# Editing a minibinder against a Streptomyces tetratricopeptide repeat protein

Target, a Streptomyces tetratricopeptide repeat protein (possibly one domain of it): MTGNYQTASQLHIQALARFEEIDNHHGRANALHDLGRTRYAMGEYAKAAELFQQALALFRDVTDPQGEAEVWNSLGILRTTTVSSRAGLEAHHKALELAHQAGSPFDEAQALEGAARSHVLNGDLERAMADLRRAVRIYDHIGAAVAFSKPTDGRSGTSE

Starting binder, 72 residues: MSKIKEFKEFLESQKKKTKENIKKLLEENGLDFEDYDIFDADFSKFPKNIQVEINFLILGFLKEVRKELEKQ

Backbone model:
Amino acid sequence: MTGNYQTASQLHIQALARFEEIDNHHGRANALHDLGRTRYAMGEYAKAAELFQQALALFRDVTDPQGEAEVWNSLGILRTTTVSSRAGLEAHHKALELAHQAGSPFDEAQALEGAARSHVLNGDLERAMADLRRAVRIYDHIGAAVAFSKPTDGRSGTSE
Amino acid sequence: MSKIKEFKEFLESQKKKTKENIKKLLEENGLDFEDYDIFDADFSKFPKNIQVEINFLILGFLKEVRKELEKQ
């Protein structure tokens, strides 16, 4: 029994209900996406797909390309498992384009990780390595840029 | 912020671990390892099965970085 997933699922369902009550579309999209990821981890792939599609529609409605990129990366993982590595690759490429549009290096690196995994599964080792190197360089750049940033107060939590 | 400094140190530690794992893989297979930036090195000269293993080791590195960034 995966009690952590059951608890996470219940928390996301509660968050979704509250966001619907106050008509918070960004919050709804995030809650649907998180619930979909939880359902995927539980092996409930059809349910995860439905939740991801709902989240994607809401992120588009509010014009949030970063949120869209996050969902496309989740769809890439799901489709690699349930359809094919080629279907997963197509989803990760959509995530990559949206991550560029959003200026989100974290989502770009995650999209490149997914694309690289798909290329390994397809035997395209040169493209896999190119994507891996790009992802590593993104994390190097984030590390360097963050090293030059000055923390200004101590109110930051444990999350970014 | 300490989380930011910790991420840079985490990243460097994971790169070093990945380099050591690739070095061990190559040595176990009788292949030469040159001590340079493994993320810029050309691995295409090695047998395909070794290239696959190197790709999975680098994917493992990326997975650990992603997991660290996802912590709350």

The site was a mostly helical surface running from target Phe106 to Ala147, with hydrophobic residues such as Leu125, Leu132, Val136 and Tyr139 among charged ones such as Glu113, Arg133 and Asp140. The binder met it with two helices and the loop between them. All structures and binding effects here were computed, not measured, and may be mistaken.

## Helix 2 and the loop before it

In round 1, after Val65Leu and Arg66Leu, predicted binding deteriorated sharply from that of the starting design. Binder Val65 had rested on target Tyr139, while Arg66 had lain against target Gln110 and formed a salt bridge with Glu113. The variant could not be placed reliably. Leucine cannot pair with a carboxylate, but either edit might have been responsible.

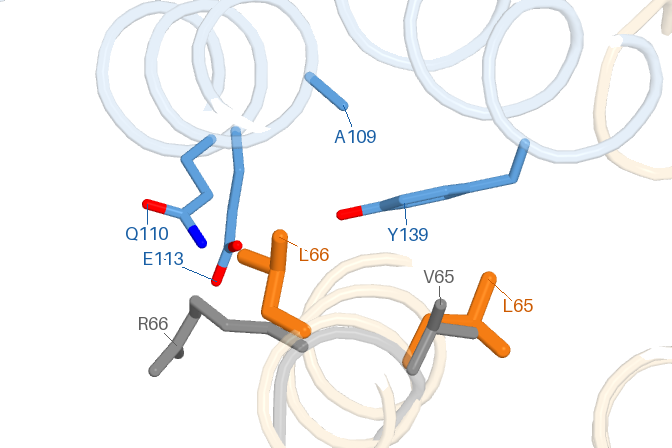
Val65Leu and Arg66Leu laid onto the earlier pose near target Gln110, Glu113 and Tyr139, with old side chains gray, new ones orange and target residues blue. In every panel, a dashed line is a polar contact in that particular model; the discussion ignores those that don't recur across predictions.

Round 2 modified the starting binder through Phe61Val, and its predicted affinity fell steeply. The binder's phenylalanine had covered target Val136, and with valine no dependable pose emerged. A short, branched side chain probably could not fill the ring's space, and valine also suits a helix less well.

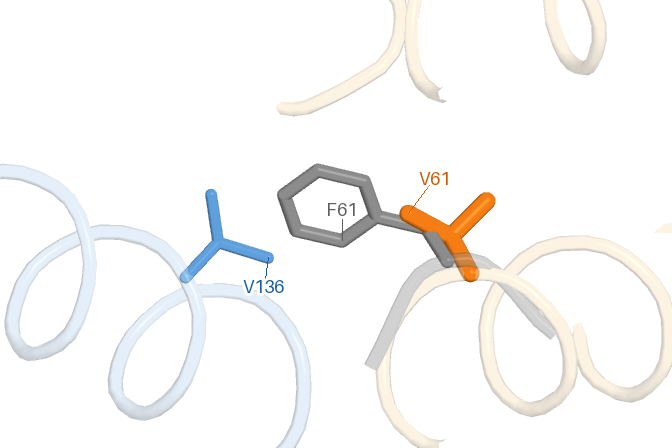
Phe61Val beside target Val136.

In round 3, the effect of Ile38Phe and Asn55Thr on predicted binding was strongly positive. Binder loop residue 38 had no consistent target contact before or after. Thr55 touched target Val120 and Leu132, as asparagine had, and its methyl group may have suited those nonpolar neighbors better than an amide. The credit could not be divided, and both edits were carried forward in the best design so far.

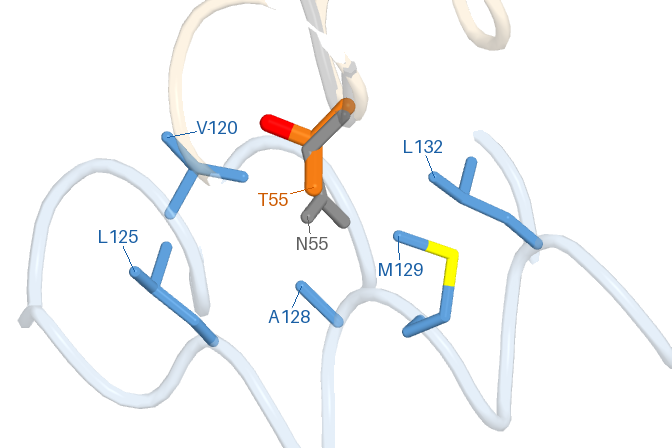
Asn55Thr among target Val120, Leu125, Met129 and Leu132.

With Asp40Arg introduced in round 4, the predicted affinity fell. In the best design so far, binder Asp40 only grazed target Arg133, and arginine did the same. The contacts did not explain the loss, though a positive charge near target Arg133 and Arg137 may have been unfavorable.

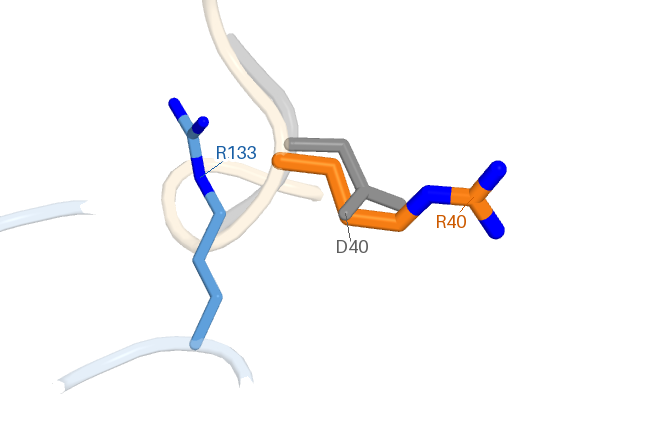
Asp40Arg near target Arg133.

Once Arg66Leu was introduced alone in round 5, the modelled interaction weakened greatly. Binder Arg66 had supplied the contact with target Gln110 and the salt bridge to Glu113, and the leucine variant found no convincing placement. This edit could thus do severe damage without Val65Leu, probably because it set a shorter, oily side chain against polar groups.

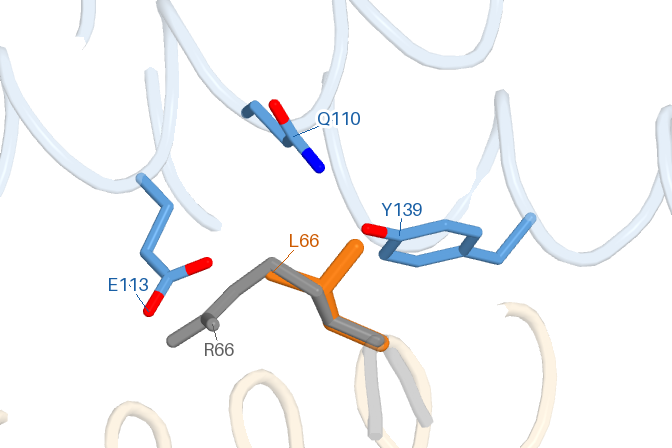
Arg66Leu laid onto the earlier pose near target Gln110, Glu113 and Tyr139.

## The surface around target Tyr139

With Leu62His in round 6, predicted binding went down. Binder Leu62 had sat amid target Glu113, Leu132, Ala135, Val136 and Tyr139. Histidine kept those neighbors and added a hydrogen bond to the Leu132 backbone, but binder Thr55 lost touch with Leu132. The new bond apparently did not pay for fitting a flat, polar ring into a largely hydrophobic hollow.

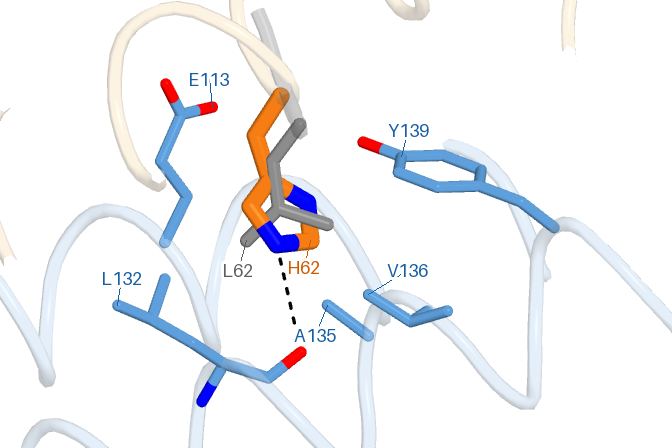
Leu62His amid target Glu113, Leu132, Ala135, Val136 and Tyr139.

In round 7, after Leu11Gln and Phe43Leu, predicted binding deteriorated. On binder helix 1, Gln11 kept leucine's contact with target Tyr139 and gained a hydrogen bond to Asp140. In the loop, Leu43 met target Met129 as phenylalanine had. Both edits reduced hydrophobic surface, which may have outweighed the added bond, but neither was tested alone.

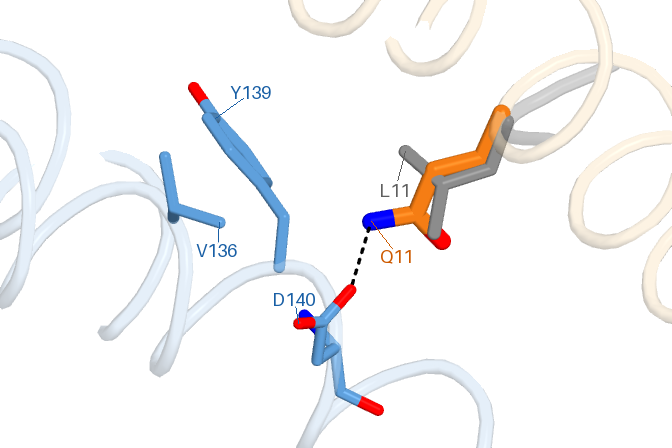
Leu11Gln near target Val136, Tyr139 and Asp140, with the old binder laid onto the new pose.

Round 8 changed the binder through Phe7Arg and Leu62Trp, and its predicted affinity dropped far below that of the best design so far. Binder Phe7 had lain over target Gly143, whereas arginine found no lasting partner. The binder took a different pose, in which Trp62 touched target Tyr139 and Gly143 and had left Glu113, Leu132, Ala135 and Val136. Tryptophan was plausibly too large for the hollow, although losing the Phe7 ring could also have contributed.

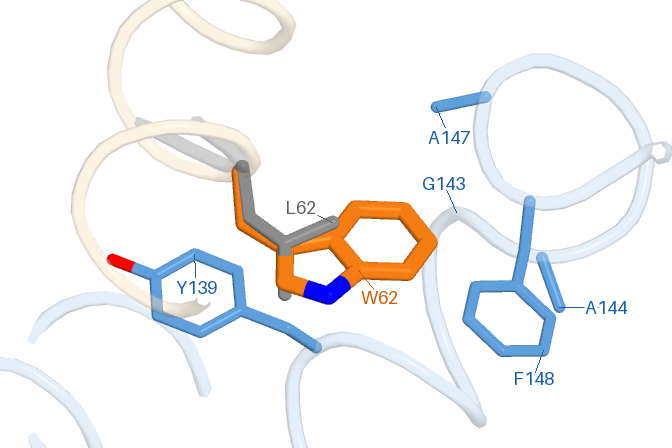
Leu62Trp near target Tyr139, Gly143 and Ala147, with the old binder laid onto the new pose.

In round 9, the effect of Leu69Ile on predicted binding was roughly neutral. Near the end of binder helix 2, both isomers rested against target Phe106 and Tyr139, suggesting that these rings accepted either hydrophobic shape. Leu69 was retained.

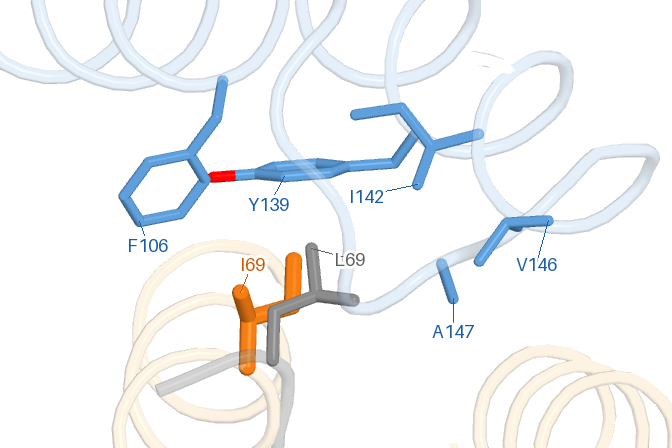
Leu69Ile beside target Phe106 and Tyr139.

## The loop and the charged patch at target Glu113

With Phe39Leu and Arg66Lys introduced in round 10, the predicted affinity held about steady. Binder residue 39 kept its backbone hydrogen bond to target Arg133 and its contact with Val136, and the loop gained further backbone bonds to Arg133 and Arg137. Binder Lys66 lacked the Glu113 salt bridge but hydrogen-bonded to target Gln110 and touched Phe106, while binder Leu62 lost contact with target Leu132.

Gains and losses may have cancelled. The salt bridge itself seemed dispensable here, where residue 66 stayed long and positively charged. Neither edit was kept.

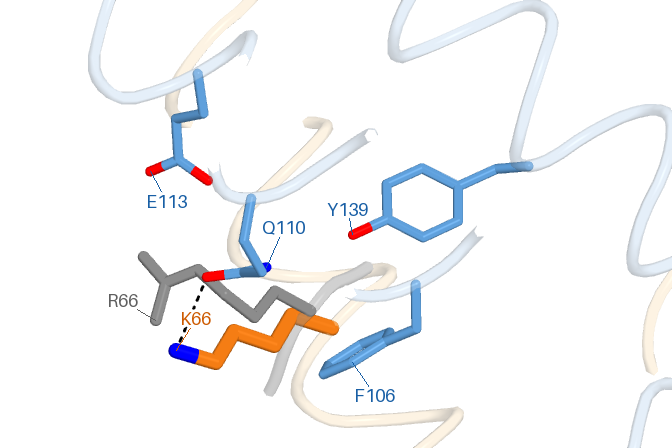
Arg66Lys near target Phe106, Gln110 and Glu113.

Once Phe39Glu was introduced in round 11, the modelled interaction strengthened, and this variant became the best design so far. Binder Glu39 preserved the backbone bond to target Arg133 and the contact with Val136, while bringing a like charge near Asp140. Those contacts did not account for the gain. General attraction to target Arg133 and Arg137 was one possibility, though no new salt bridge appeared.

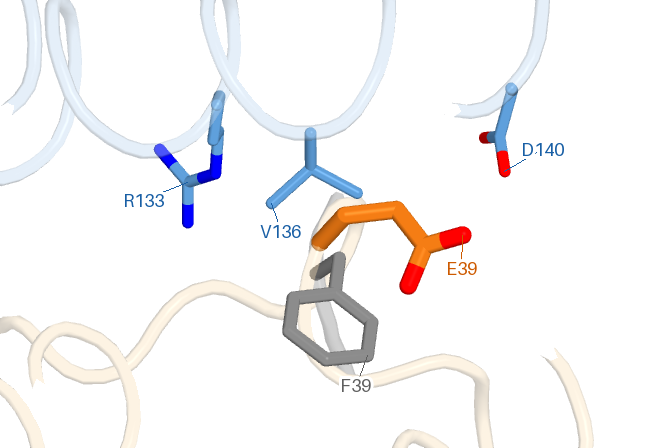
Phe39Glu near target Arg133, Val136 and Asp140.

## The hydrophobic stretch from target Leu125 to Val136

With Lys48Met and Leu62Met in round 12, predicted binding went down a long way. Binder Met48 settled against target Leu125, which lysine had only brushed, and binder Phe38 reached target Val136. Binder Met62, however, lost Leu132 and Val136, and Thr55 also parted from Leu132. Unbranched methionine may have filled the hollow less snugly than leucine, though the pairing left the cause uncertain.

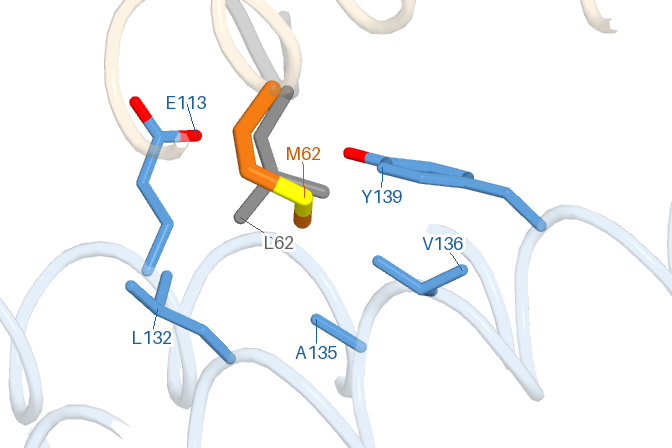
Leu62Met with target Glu113, Leu132, Ala135, Val136 and Tyr139.

In round 13, after Leu11Glu and Ile58Arg, predicted binding deteriorated severely. Binder Leu11 had leaned on target Tyr139, and Ile58 on Met129 and Leu132. The variant had no trustworthy pose. Each edit put a charge into a hydrophobic contact near a target residue of the same sign, Asp140 for the glutamate and Arg133 for the arginine, so either could have been costly.

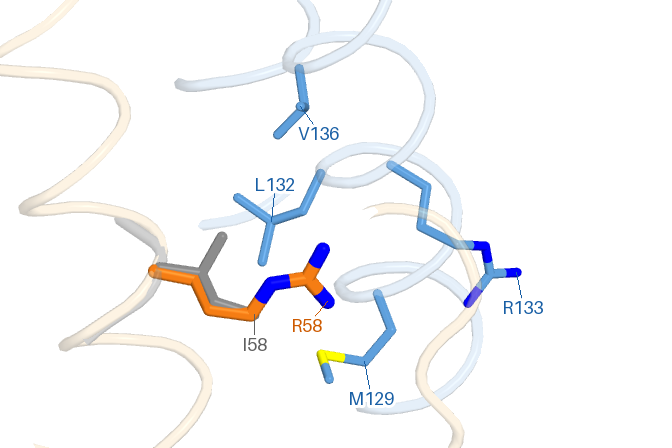
Ile58Arg near target Met129, Leu132, Arg133 and Val136.

Round 14 altered the binder through Val52Asp and Arg66Lys, and its predicted affinity fell sharply. Binder Val52 had met target Leu125, and Arg66 had engaged Phe106, Gln110 and Glu113; the variant's position could not be established. Since lysine had been tolerated in round 10, suspicion fell on a carboxylate pressed against Leu125. The loop differed between the two rounds, however, so this remained an inference.

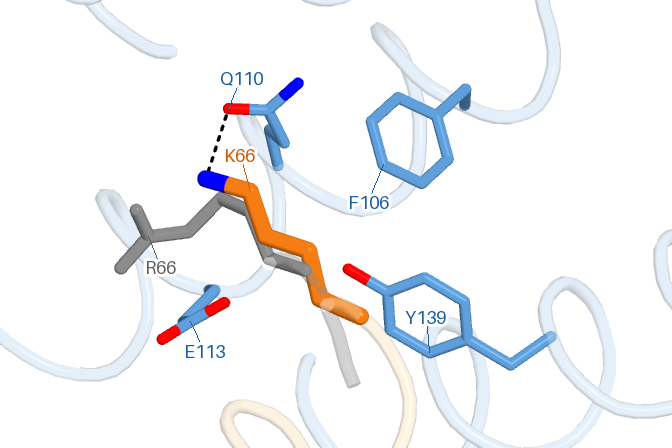
Arg66Lys beside target Phe106, Gln110 and Glu113.

In round 15, the effect of Val52Leu on predicted binding was essentially neutral, and it was not kept. Leucine maintained the contact with target Leu125, though binder Gln51 lost its own. Binder Glu39 gained a backbone bond to target Arg137, and binder Arg66 came near the like charge of target Arg117. Hydrophobic character seemed to matter more than exact size at position 52.

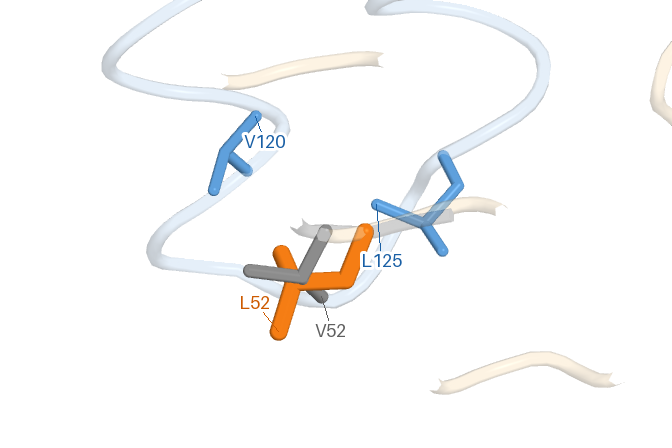
Val52Leu near target Val120 and Leu125.

## The flanks of the site and target Val120

With Phe7Trp and Gln51Asp introduced in round 16, the predicted affinity fell. Binder Trp7 extended beyond target Gly143 to Ala144 and hydrogen-bonded to Asp140, while Asp51 still touched target Leu125. The pose shifted, bringing binder Arg66 onto target Tyr139 but breaking the Leu11 contact with Tyr139, the Lys15 salt bridge to Asp140 and the Glu39 contact with Val136. The larger ring may have displaced helix 1, though a charge beside Leu125 was also suspect.

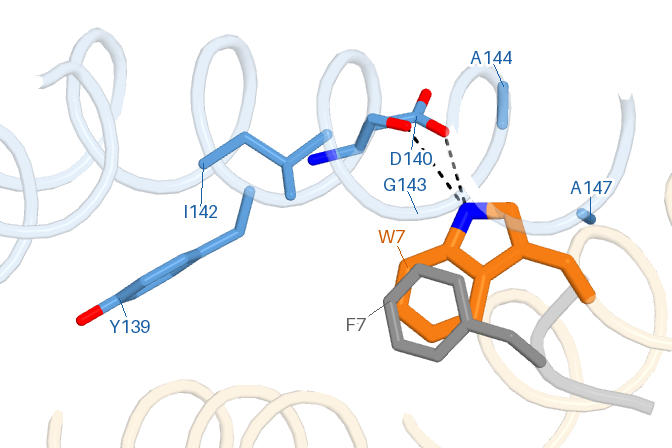
Phe7Trp near target Asp140, Gly143 and Ala144.

Once Asp40Ser and Arg66Met were introduced in round 17, the modelled interaction weakened drastically, leaving no reliable pose. Binder Asp40 had only skimmed target Arg133, whereas Arg66 had touched Phe106 and Gln110 and paired with Glu113. Methionine offered length without charge, so the result echoed round 5, although removing the loop's aspartate may have added to it.

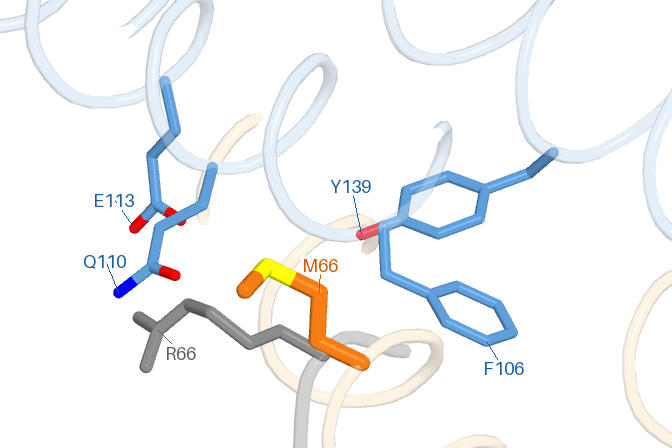
Arg66Met near target Phe106, Gln110 and Glu113.

With Thr55Ile in round 18, predicted binding stayed about where it was. Binder Ile55 kept target Val120 and Leu132 and also reached Leu125 and Met129, while binder Leu62 lost contact with target Glu113. Wider hydrophobic contact brought no clear gain, and threonine stayed.

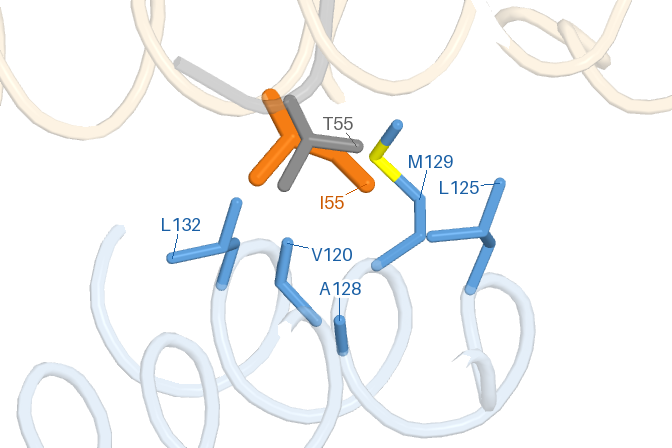
Thr55Ile among target Val120, Leu125, Met129 and Leu132.

## The whole interface

The best design overall came from round 11. It carried Ile38Phe, Phe39Glu and Asn55Thr, had a confidently modelled interface, and was predicted to bind far better than the starting design.

Final binder: MSKIKEFKEFLESQKKKTKENIKKLLEENGLDFEDYDFEDADFSKFPKNIQVEITFLILGFLKEVRKELEKQ

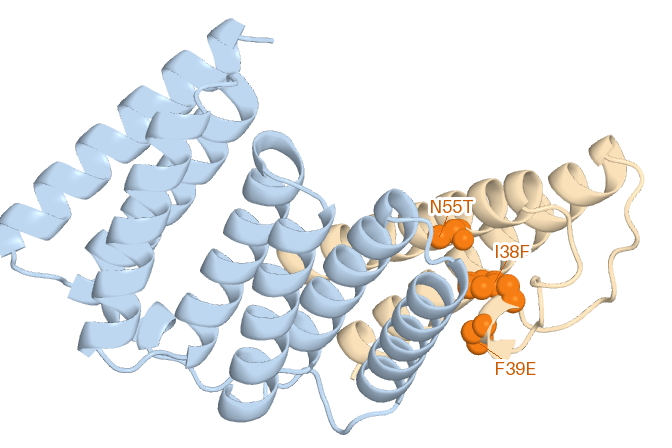
The final complex, with the target pale blue, the binder pale orange and the side chains that differ from the start as orange spheres.

The predictions favored a hydrophobic face on binder helix 2, with Leu62 in the hollow formed by target Leu132, Ala135, Val136 and Tyr139, and the large ring of Phe61 on Val136. Valine or leucine served at binder position 52, threonine or isoleucine at 55, and leucine or isoleucine at 69. Facing target Gln110 and Glu113, they favored a long, positive side chain at 66, with arginine the best supported.

In the binder loop, they favored glutamate at 39, aspartate over arginine at 40, and a backbone able to hydrogen-bond to target Arg133. Evidence for keeping binder Phe7, Leu11, Phe43, Ile58 and Val65, and for adopting Phe38, came only from paired edits.

They disfavored a nonpolar residue at binder position 66, a small one at 61 and histidine at 62. Less certainly, they argued against tryptophan or methionine at 62 and charges at 7, 11, 52 or 58. An extra hydrogen bond or wider contact did not reliably improve predicted binding, especially when existing packing was disturbed.